Designing a nanobody against CheD

The target is the bacterial protein CheD, a probable chemoreceptor glutamine deamidase: MNRIVIGVADLKISSNIEDMLITYALGSCIAVAVYDPVVKVGGLLHFMLPDSKLDLNKAKAAPAMFADTGIPLLFKSCYRLGAKKRRMIVKVAGGASSTDNSNYFRVGQKNITALRKIFWKNNVLIDGEDTGGGHNRTVSLDIFSGKVVVKNSSGVWKEL

The starting nanobody, numbered sequentially along its chain, is: QVQLVESGGGLVQAGGSLRLSCAASGAPIRHLNMTWFRQAPGKEREFVAAVRRSGGSTTYLPSVKGRFTISRDNAKNTVYLQMSSLKPEDTAVYYCGGGYGYNIIDESGIDYWGQGTQVTVSS

Computed backbone of the complex, before any changes:
């Protein structure tokens, strides 16, 4: 089994059944996992911010940083490996916020809202979701099975 | 190749109950929305009930709601249709369908079909 790490503001795709895609330390950031079970193509995106209008130059250089540029790129990259939109299983996690801090901009909640709006506008159902709260998450996608696992900072895990 | 095989059909008196099963092979049903359709003699195939892969939400044809229950067992790779308070108008061939897409109440959203099992409800 090959572990493929996705860093912040990045995405990776795979059609190799020996691969596991994994991303760590999701605070206010969101992981988006997509999977086509027919061709066994999967992708994992770790985006930070809801809207490319916040920094248009950064969106051009690093489109995976933003929900509105990163999510389309994730799907498009999977299509190049033979995935079909109608078959895509979508799981999402992240978007935490601190309960003890004055979080004036509430980046985590803004990320959740942007993500849901993008999928709603494109007629894509979110098949599993673990968003909000106040703890960090690690997310993995196994290319062979399509299983998405979320582990929080207290060591509790669940399959989405 | 994905195969769906229905069983559990038969003859039953009005007011009776039957449980249909649909065993899947070649693909795990945890990735599929599962649907039952039926076709009475001389009529078009019609949607009966569906259960989505995510969250397990269910949808029913209005005329069977409250009488029929769809359920899934991902570990056994099987979907069920529990039918109760059966009426003569429920007489039909019942087909199991599985699909990946969002639209699961329309035949166009079904990727795999079973061969059907006959249900006959006598008055």
């Amino acid at each position: 089994m090959n572990r493929i790490v996705i860093g912040v503001a990045d995405l990776k795709i795979s059609s190799n059944i020996e691969d596991m895609l994994i991303t760590y330390a999701l605070g206010s950031c969101i992981a988006v996992a997509v999977y086509d079970p027919v061709v066994k193509v999967g992708g994992l995106l770790h985006f930070m911010l809801p809207d490319s209008k916040l920094d248009l130059n950064k969106a051009k250089a690093a489109p995976a940083m933003f929900a509105d540029t990163g999510i389309p790129l994730l799907f498009k990259s999977c299509y190049r490996l033979g995935a079909k939109k109608r078959r895509m299983i979508v799981k999402v996690a992240g978007g935490a916020s601190s309960t003890d801090n004055s979080n004036y901009f509430r980046v985590g909640q803004k990320n959740i809202t942007a993500l849901r709006k993008i999928f709603w506008k494109n007629n894509v159902l979110i098949d599993g979701e673990d968003t909000g709260g106040g703890h960090n998450r690690t997310v993995s996608l196994d290319i062979f099975s399509g299983k998405v696992v979320v582990k929080n900072s207290s060591g509790v895990w669940k399959e989405l | 190749q994905v195969q769906l095989v229905e069983s559990g059909g038969g003859l039953v008196q009005a007011g009776g109950s039957l449980r249909l099963s649909c065993a899947a092979s070649g693909a795990p049903i945890r990735h599929l929305n599962m649907t039952w359709f039926r076709q009475a003699p001389g009529k078009e195939r019609e949607f009966v009930a569906a259960v989505r892969r995510s969250g397990g939400s269910t949808t029913y044809l209005p005329s069977v709601k409250g009488r029929f229950t769809i359920s899934r067992d991902n570990a056994k790779n099987t979907v069920y249709l529990q039918m109760s308070s059966l009426k003569p108008e429920d007489t039909a061939v019942y087909y199991c369908g599985g699909g990946y897409g969002y639209n699961i109440i329309d035949e166009s959203g079904i990727d795999y079909w079973g061969q059907g099992t006959q249900v006959t409800v006598s008055s």

All structures here are predicted, and every verdict on binding is computed from them rather than measured.

Q: In the nanobody's CDR2, R53 lies against target I89 and forms a salt bridge with target D127, while S54 hydrogen-bonds to that aspartate's side chain and backbone. What do R53K and S54R do together?

A: Predicted affinity is lower, and the starting design remains the incumbent. The variant cannot be placed reliably on CheD. Extra positive charge apparently does not substitute for the original hydrogen-bonding geometry, though either replacement could be responsible.

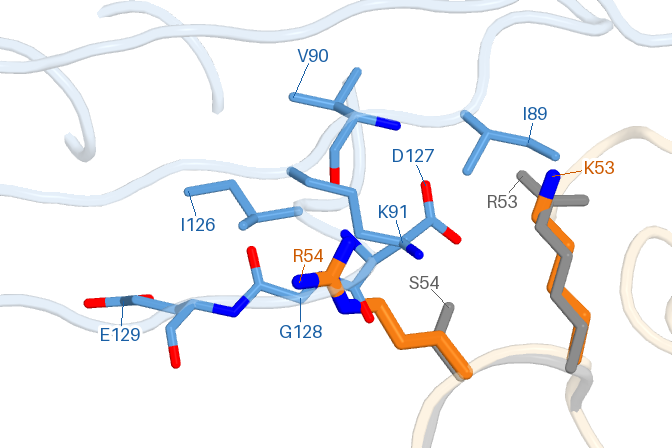
R53K and S54R are overlaid on the earlier pose near target I89 and D127, with old side chains gray, new ones orange and target residues blue. Each close-up shows one of several predicted models, with close polar atoms joined by dashes; some don't hold up in repeat predictions, and the text doesn't count them.

Q: D111 in CDR3 makes a salt bridge with target R86. How does D111L fare?

A: It is predicted to be strongly deleterious and is dropped. No dependable binding pose emerges. Leucine is similar in size to aspartate but uncharged, so losing the salt bridge is the likely cause.

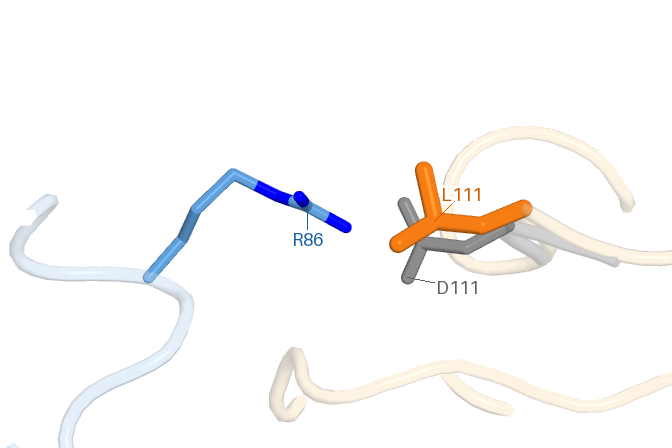
D111L is overlaid on the earlier pose beside target R86.

Q: The ring of Y100 in CDR3 rests against target P37, V38 and R87. What follows from Y100M?

A: The modelled interface deteriorates sharply, so tyrosine stays. The variant's placement is uncertain, but a flexible methionine probably cannot reproduce the broad, flat surface that tyrosine offers this patch.

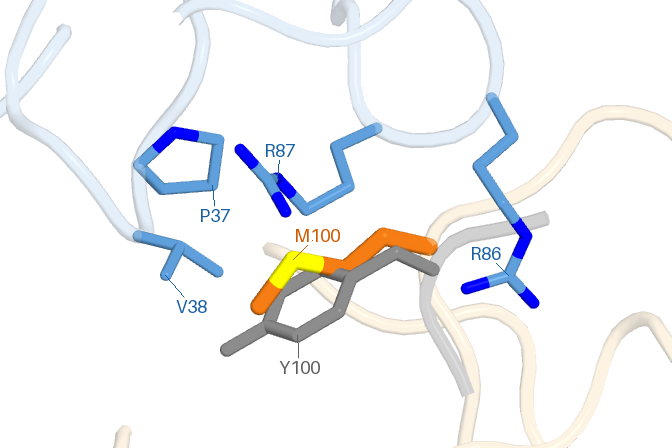
Y100M is shown with target P37, V38, R86 and R87.

Q: G109 in CDR3 only grazes target R86. What is the effect of G109E?

A: The variant is predicted to bind more tightly and becomes the incumbent. E109 hydrogen-bonds to target R86 through its own backbone. A negative charge near the arginine may also help, although no new salt bridge appears.

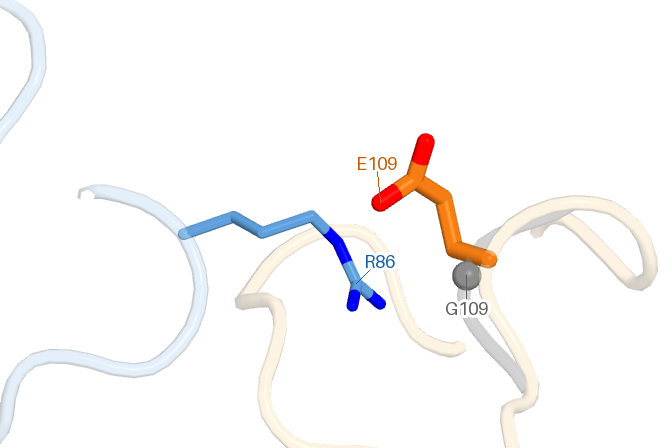
G109E is shown beside target R86.

Q: R30 in CDR1 hydrogen-bonds to the backbone of target S145. In CDR3, Y102 leans on target L125, and I105 has no lasting contact. What happens with R30S, Y102N and I105T?

A: Predicted affinity is higher, and all three are carried forward. N102 keeps the contact with target L125 and adds a hydrogen bond to the backbone of target N123, while S30 and T105 have no steady partner. Binder R53 also gains a hydrogen bond to the backbone of target M88. The new bonds may outweigh the lost one, but no single replacement can be credited.

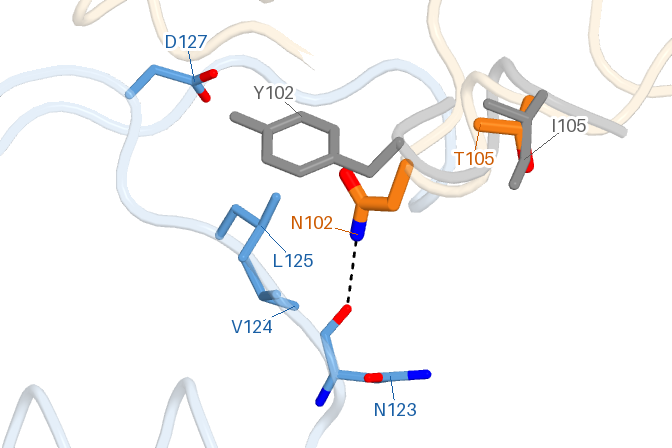
Y102N and I105T are shown with target N123, V124, L125 and D127.

Q: In CDR3, G101 brushes target R86, and N102 engages target N123 and L125. How do G101E and N102W compare with the incumbent?

A: They are predicted to destabilize the complex greatly, and neither is kept. E101 packs against target R86 and forms a salt bridge with it, while W102 still meets target L125 but loses the backbone hydrogen bond. The loop may tolerate the added bulk poorly, even with a new charge pair.

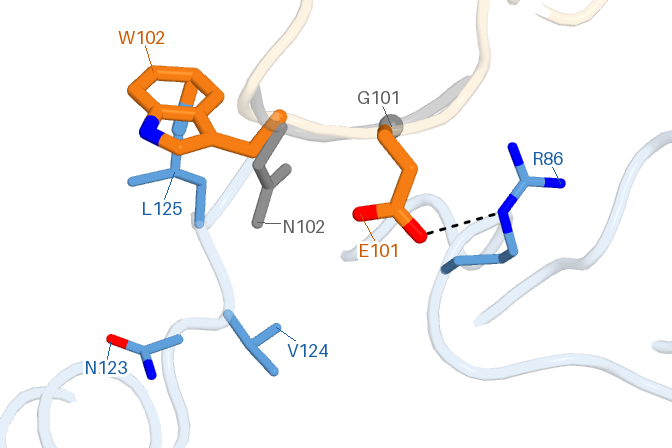
G101E and N102W are shown with target R86, N123, V124 and L125.

Q: H31 in CDR1 sits against target P37 and I89 and hydrogen-bonds to the backbone of target S145. What does H31N do?

A: This variant is predicted to bind more weakly, so histidine remains. Asparagine preserves the packing but not the hydrogen bond, perhaps because it is too short to reach.

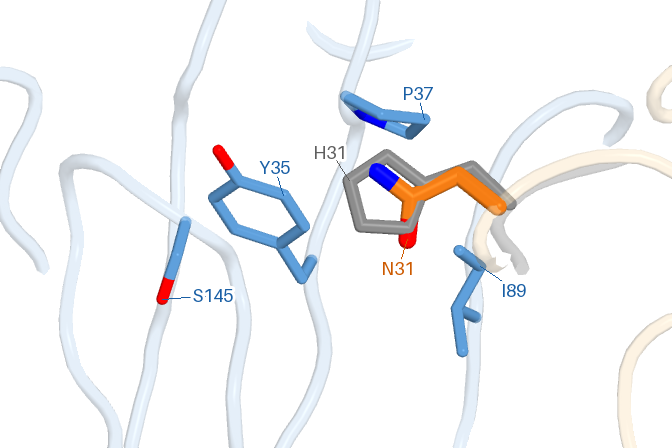
H31N is shown with target Y35, P37, I89 and S145.

Q: Neither N33 in CDR1 nor G56 in CDR2 touches CheD consistently. What comes of N33H and G56S?

A: The modelled interface improves, and both join the incumbent. Neither new residue makes steady contact, although binder R53 now also packs against target D127. An indirect effect on loop shape is possible, but the contacts do not establish a cause.

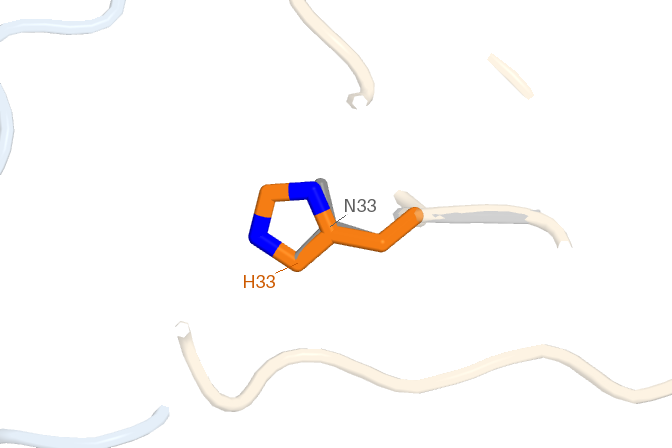
N33H is shown, with no target residue near enough to draw.

Q: Binder R53 now engages target M88, I89 and D127. Binder S54 only skims target D127, and Y112 in CDR3 skims target V38. What about R53I, S54N and Y112S together?

A: Predicted affinity is much lower, and the incumbent stands. I53 retains only the packing on target I89, N54 remains marginal, and S112 has no steady contact. Losing arginine's salt bridge and hydrogen bond is a plausible cause, though this step does not isolate it.

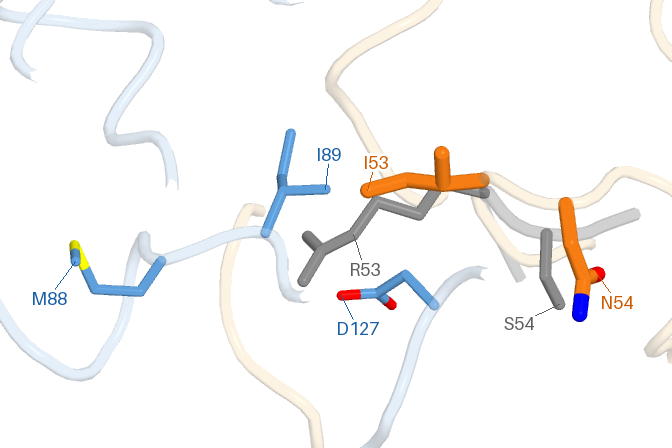
R53I and S54N are shown with target M88, I89 and D127.

Q: Binder H31 still contacts target P37 and I89 and bonds to the backbone of target S145. How does H31F fare?

A: The replacement is predicted to be deleterious and is set aside. Phenylalanine extends the packing to target Y35 but cannot form the hydrogen bond. Since asparagine also loses that bond, it seems to matter more than extra hydrophobic contact.

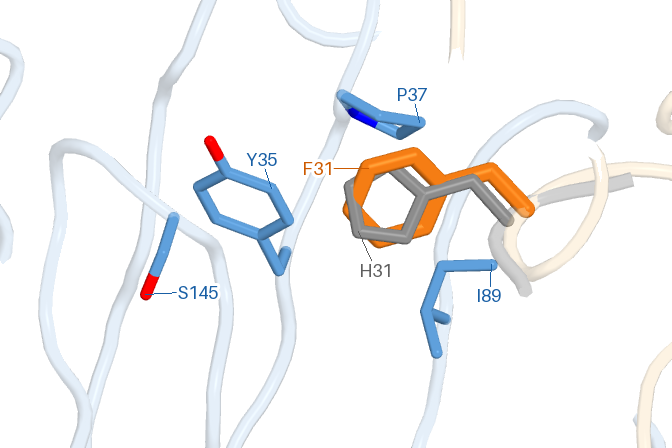
H31F is shown with target Y35, P37, I89 and S145.

Q: Binder Y100 spans target P37, V38 and R87. What is the result of Y100L?

A: Predicted affinity is lower, so the incumbent is unchanged. Leucine reaches target V38 and R87 but not P37, and a new contact between binder R52 and target L125 does not compensate. As with methionine, hydrophobicity without tyrosine's shape appears insufficient.

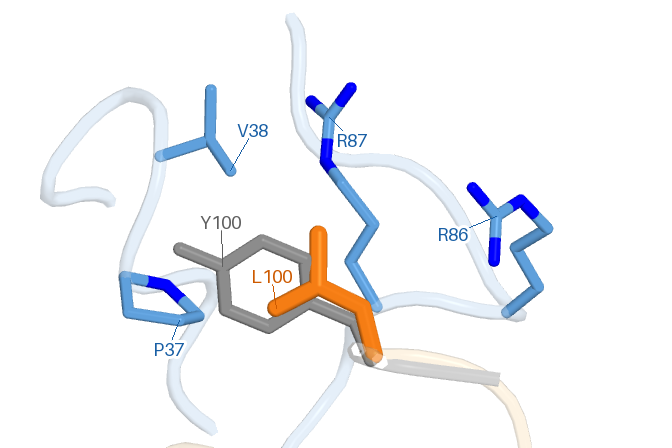
Y100L is shown with target P37, V38, R86 and R87.

Q: Binder R53 contacts target M88, I89 and D127, while binder G101 lies at the edge of target R86. What do R53N and G101E do?

A: The modelled interface deteriorates severely, and both are discarded. There is no trustworthy pose from which to read contacts. A short, neutral asparagine probably cannot replace arginine's salt bridge, but G101E may share the blame.

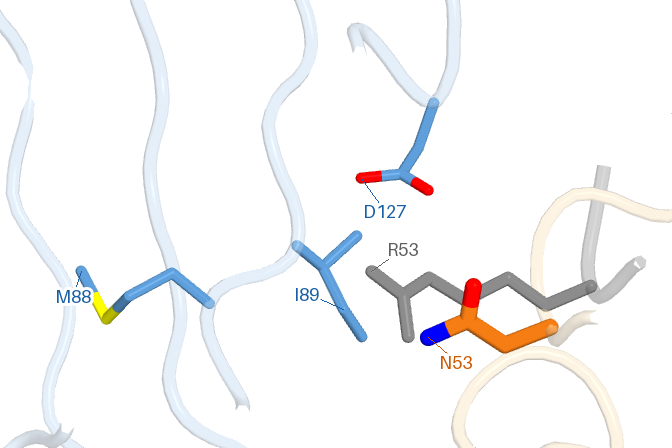
R53N is shown with target M88, I89 and D127.

Q: Binder H31 meets target P37, I89 and S145, whereas binder H33 and T105 have no steady partners. What if H31N is combined with the reversions H33N and T105I?

A: The variant is predicted to bind far more weakly and is not adopted. N31 again keeps the packing without the hydrogen bond, and N33 and I105 make no lasting contact. The loss is larger than for H31N alone in an earlier incumbent, suggesting that position 33, position 105 or both contribute indirectly.

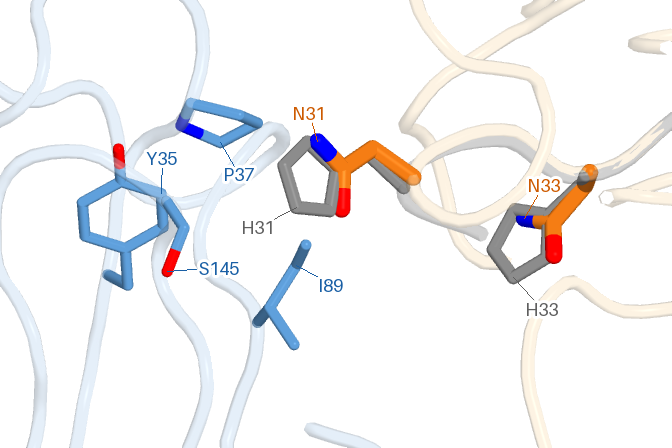
H31N and H33N are shown with target Y35, P37, I89 and S145.

Q: G101 in CDR3 makes only glancing contact with target R86. What does G101S do?

A: It is predicted to be about neutral, and the incumbent keeps glycine. Serine touches target R86 just as lightly, and binder R52 gains contact with target L125. There seems to be room for a small side chain, with no clear benefit.

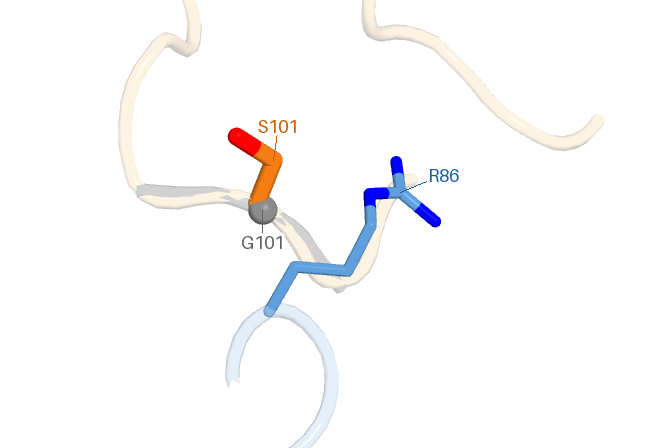
G101S is shown beside target R86.

Q: Binder S54 grazes target D127, and binder Y100 covers target P37, V38 and R87. What follows from S54D and Y100F?

A: The pair is predicted to be strongly deleterious and is rejected. The contacts do not explain this, since D54 and F100 touch the same residues as before. Repulsion between D54 and target D127, loss of the tyrosine hydroxyl, or both could be responsible.

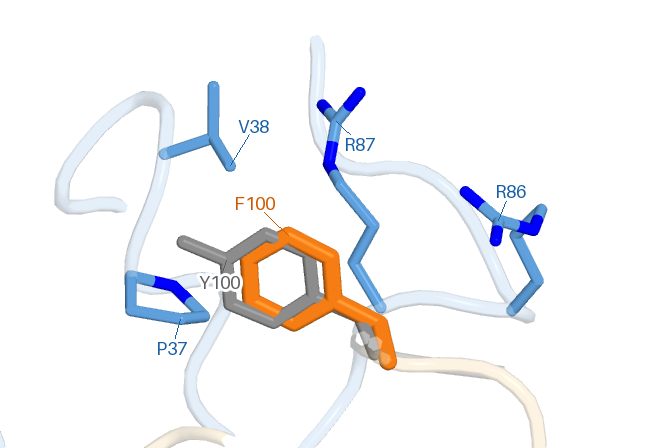
Y100F is shown with target P37, V38, R86 and R87.

The best design overall carries R30S, N33H, G56S, Y102N, I105T and G109E. Its interface is modelled with confidence, and its predicted affinity is much higher than that of the starting nanobody. Its sequence is: QVQLVESGGGLVQAGGSLRLSCAASGAPISHLHMTWFRQAPGKEREFVAAVRRSGSSTTYLPSVKGRFTISRDNAKNTVYLQMSSLKPEDTAVYYCGGGYGNNITDESEIDYWGQGTQVTVSS

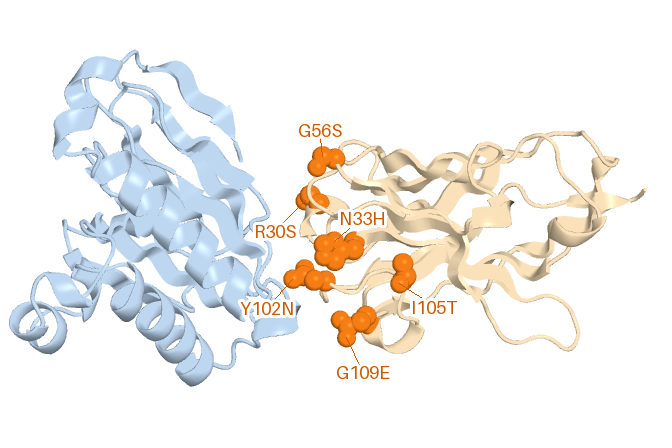
The whole final complex is shown with CheD pale blue, the nanobody pale orange and the side chains that differ from the start as orange spheres.

Against CheD, the predictions favor side chains that combine packing with well-placed polar groups. Histidine at binder position 31 rests on target P37 and I89 while bonding to the backbone of target S145. Arginine at 53 lies on target I89, pairs with target D127 and bonds to the backbone of target M88. Tyrosine at 100 covers target P37, V38 and R87. Target R86 is best served by aspartate at 111 for the salt bridge and glutamate at 109, which bonds through its backbone.

Asparagine at binder position 102 packs against target L125, though its hydrogen bond to target N123 does not persist in the final model. Like binder S30, H33, S56 and T105, it is favored only as part of a combination.

The predictions argue against giving up the hydrogen bond at binder position 31, removing the charge at 111, or putting methionine or leucine at 100. Replacing R53, adding a charge at 54 or 101, and placing tryptophan at 102 also look unfavorable, although that evidence comes only from steps with several replacements.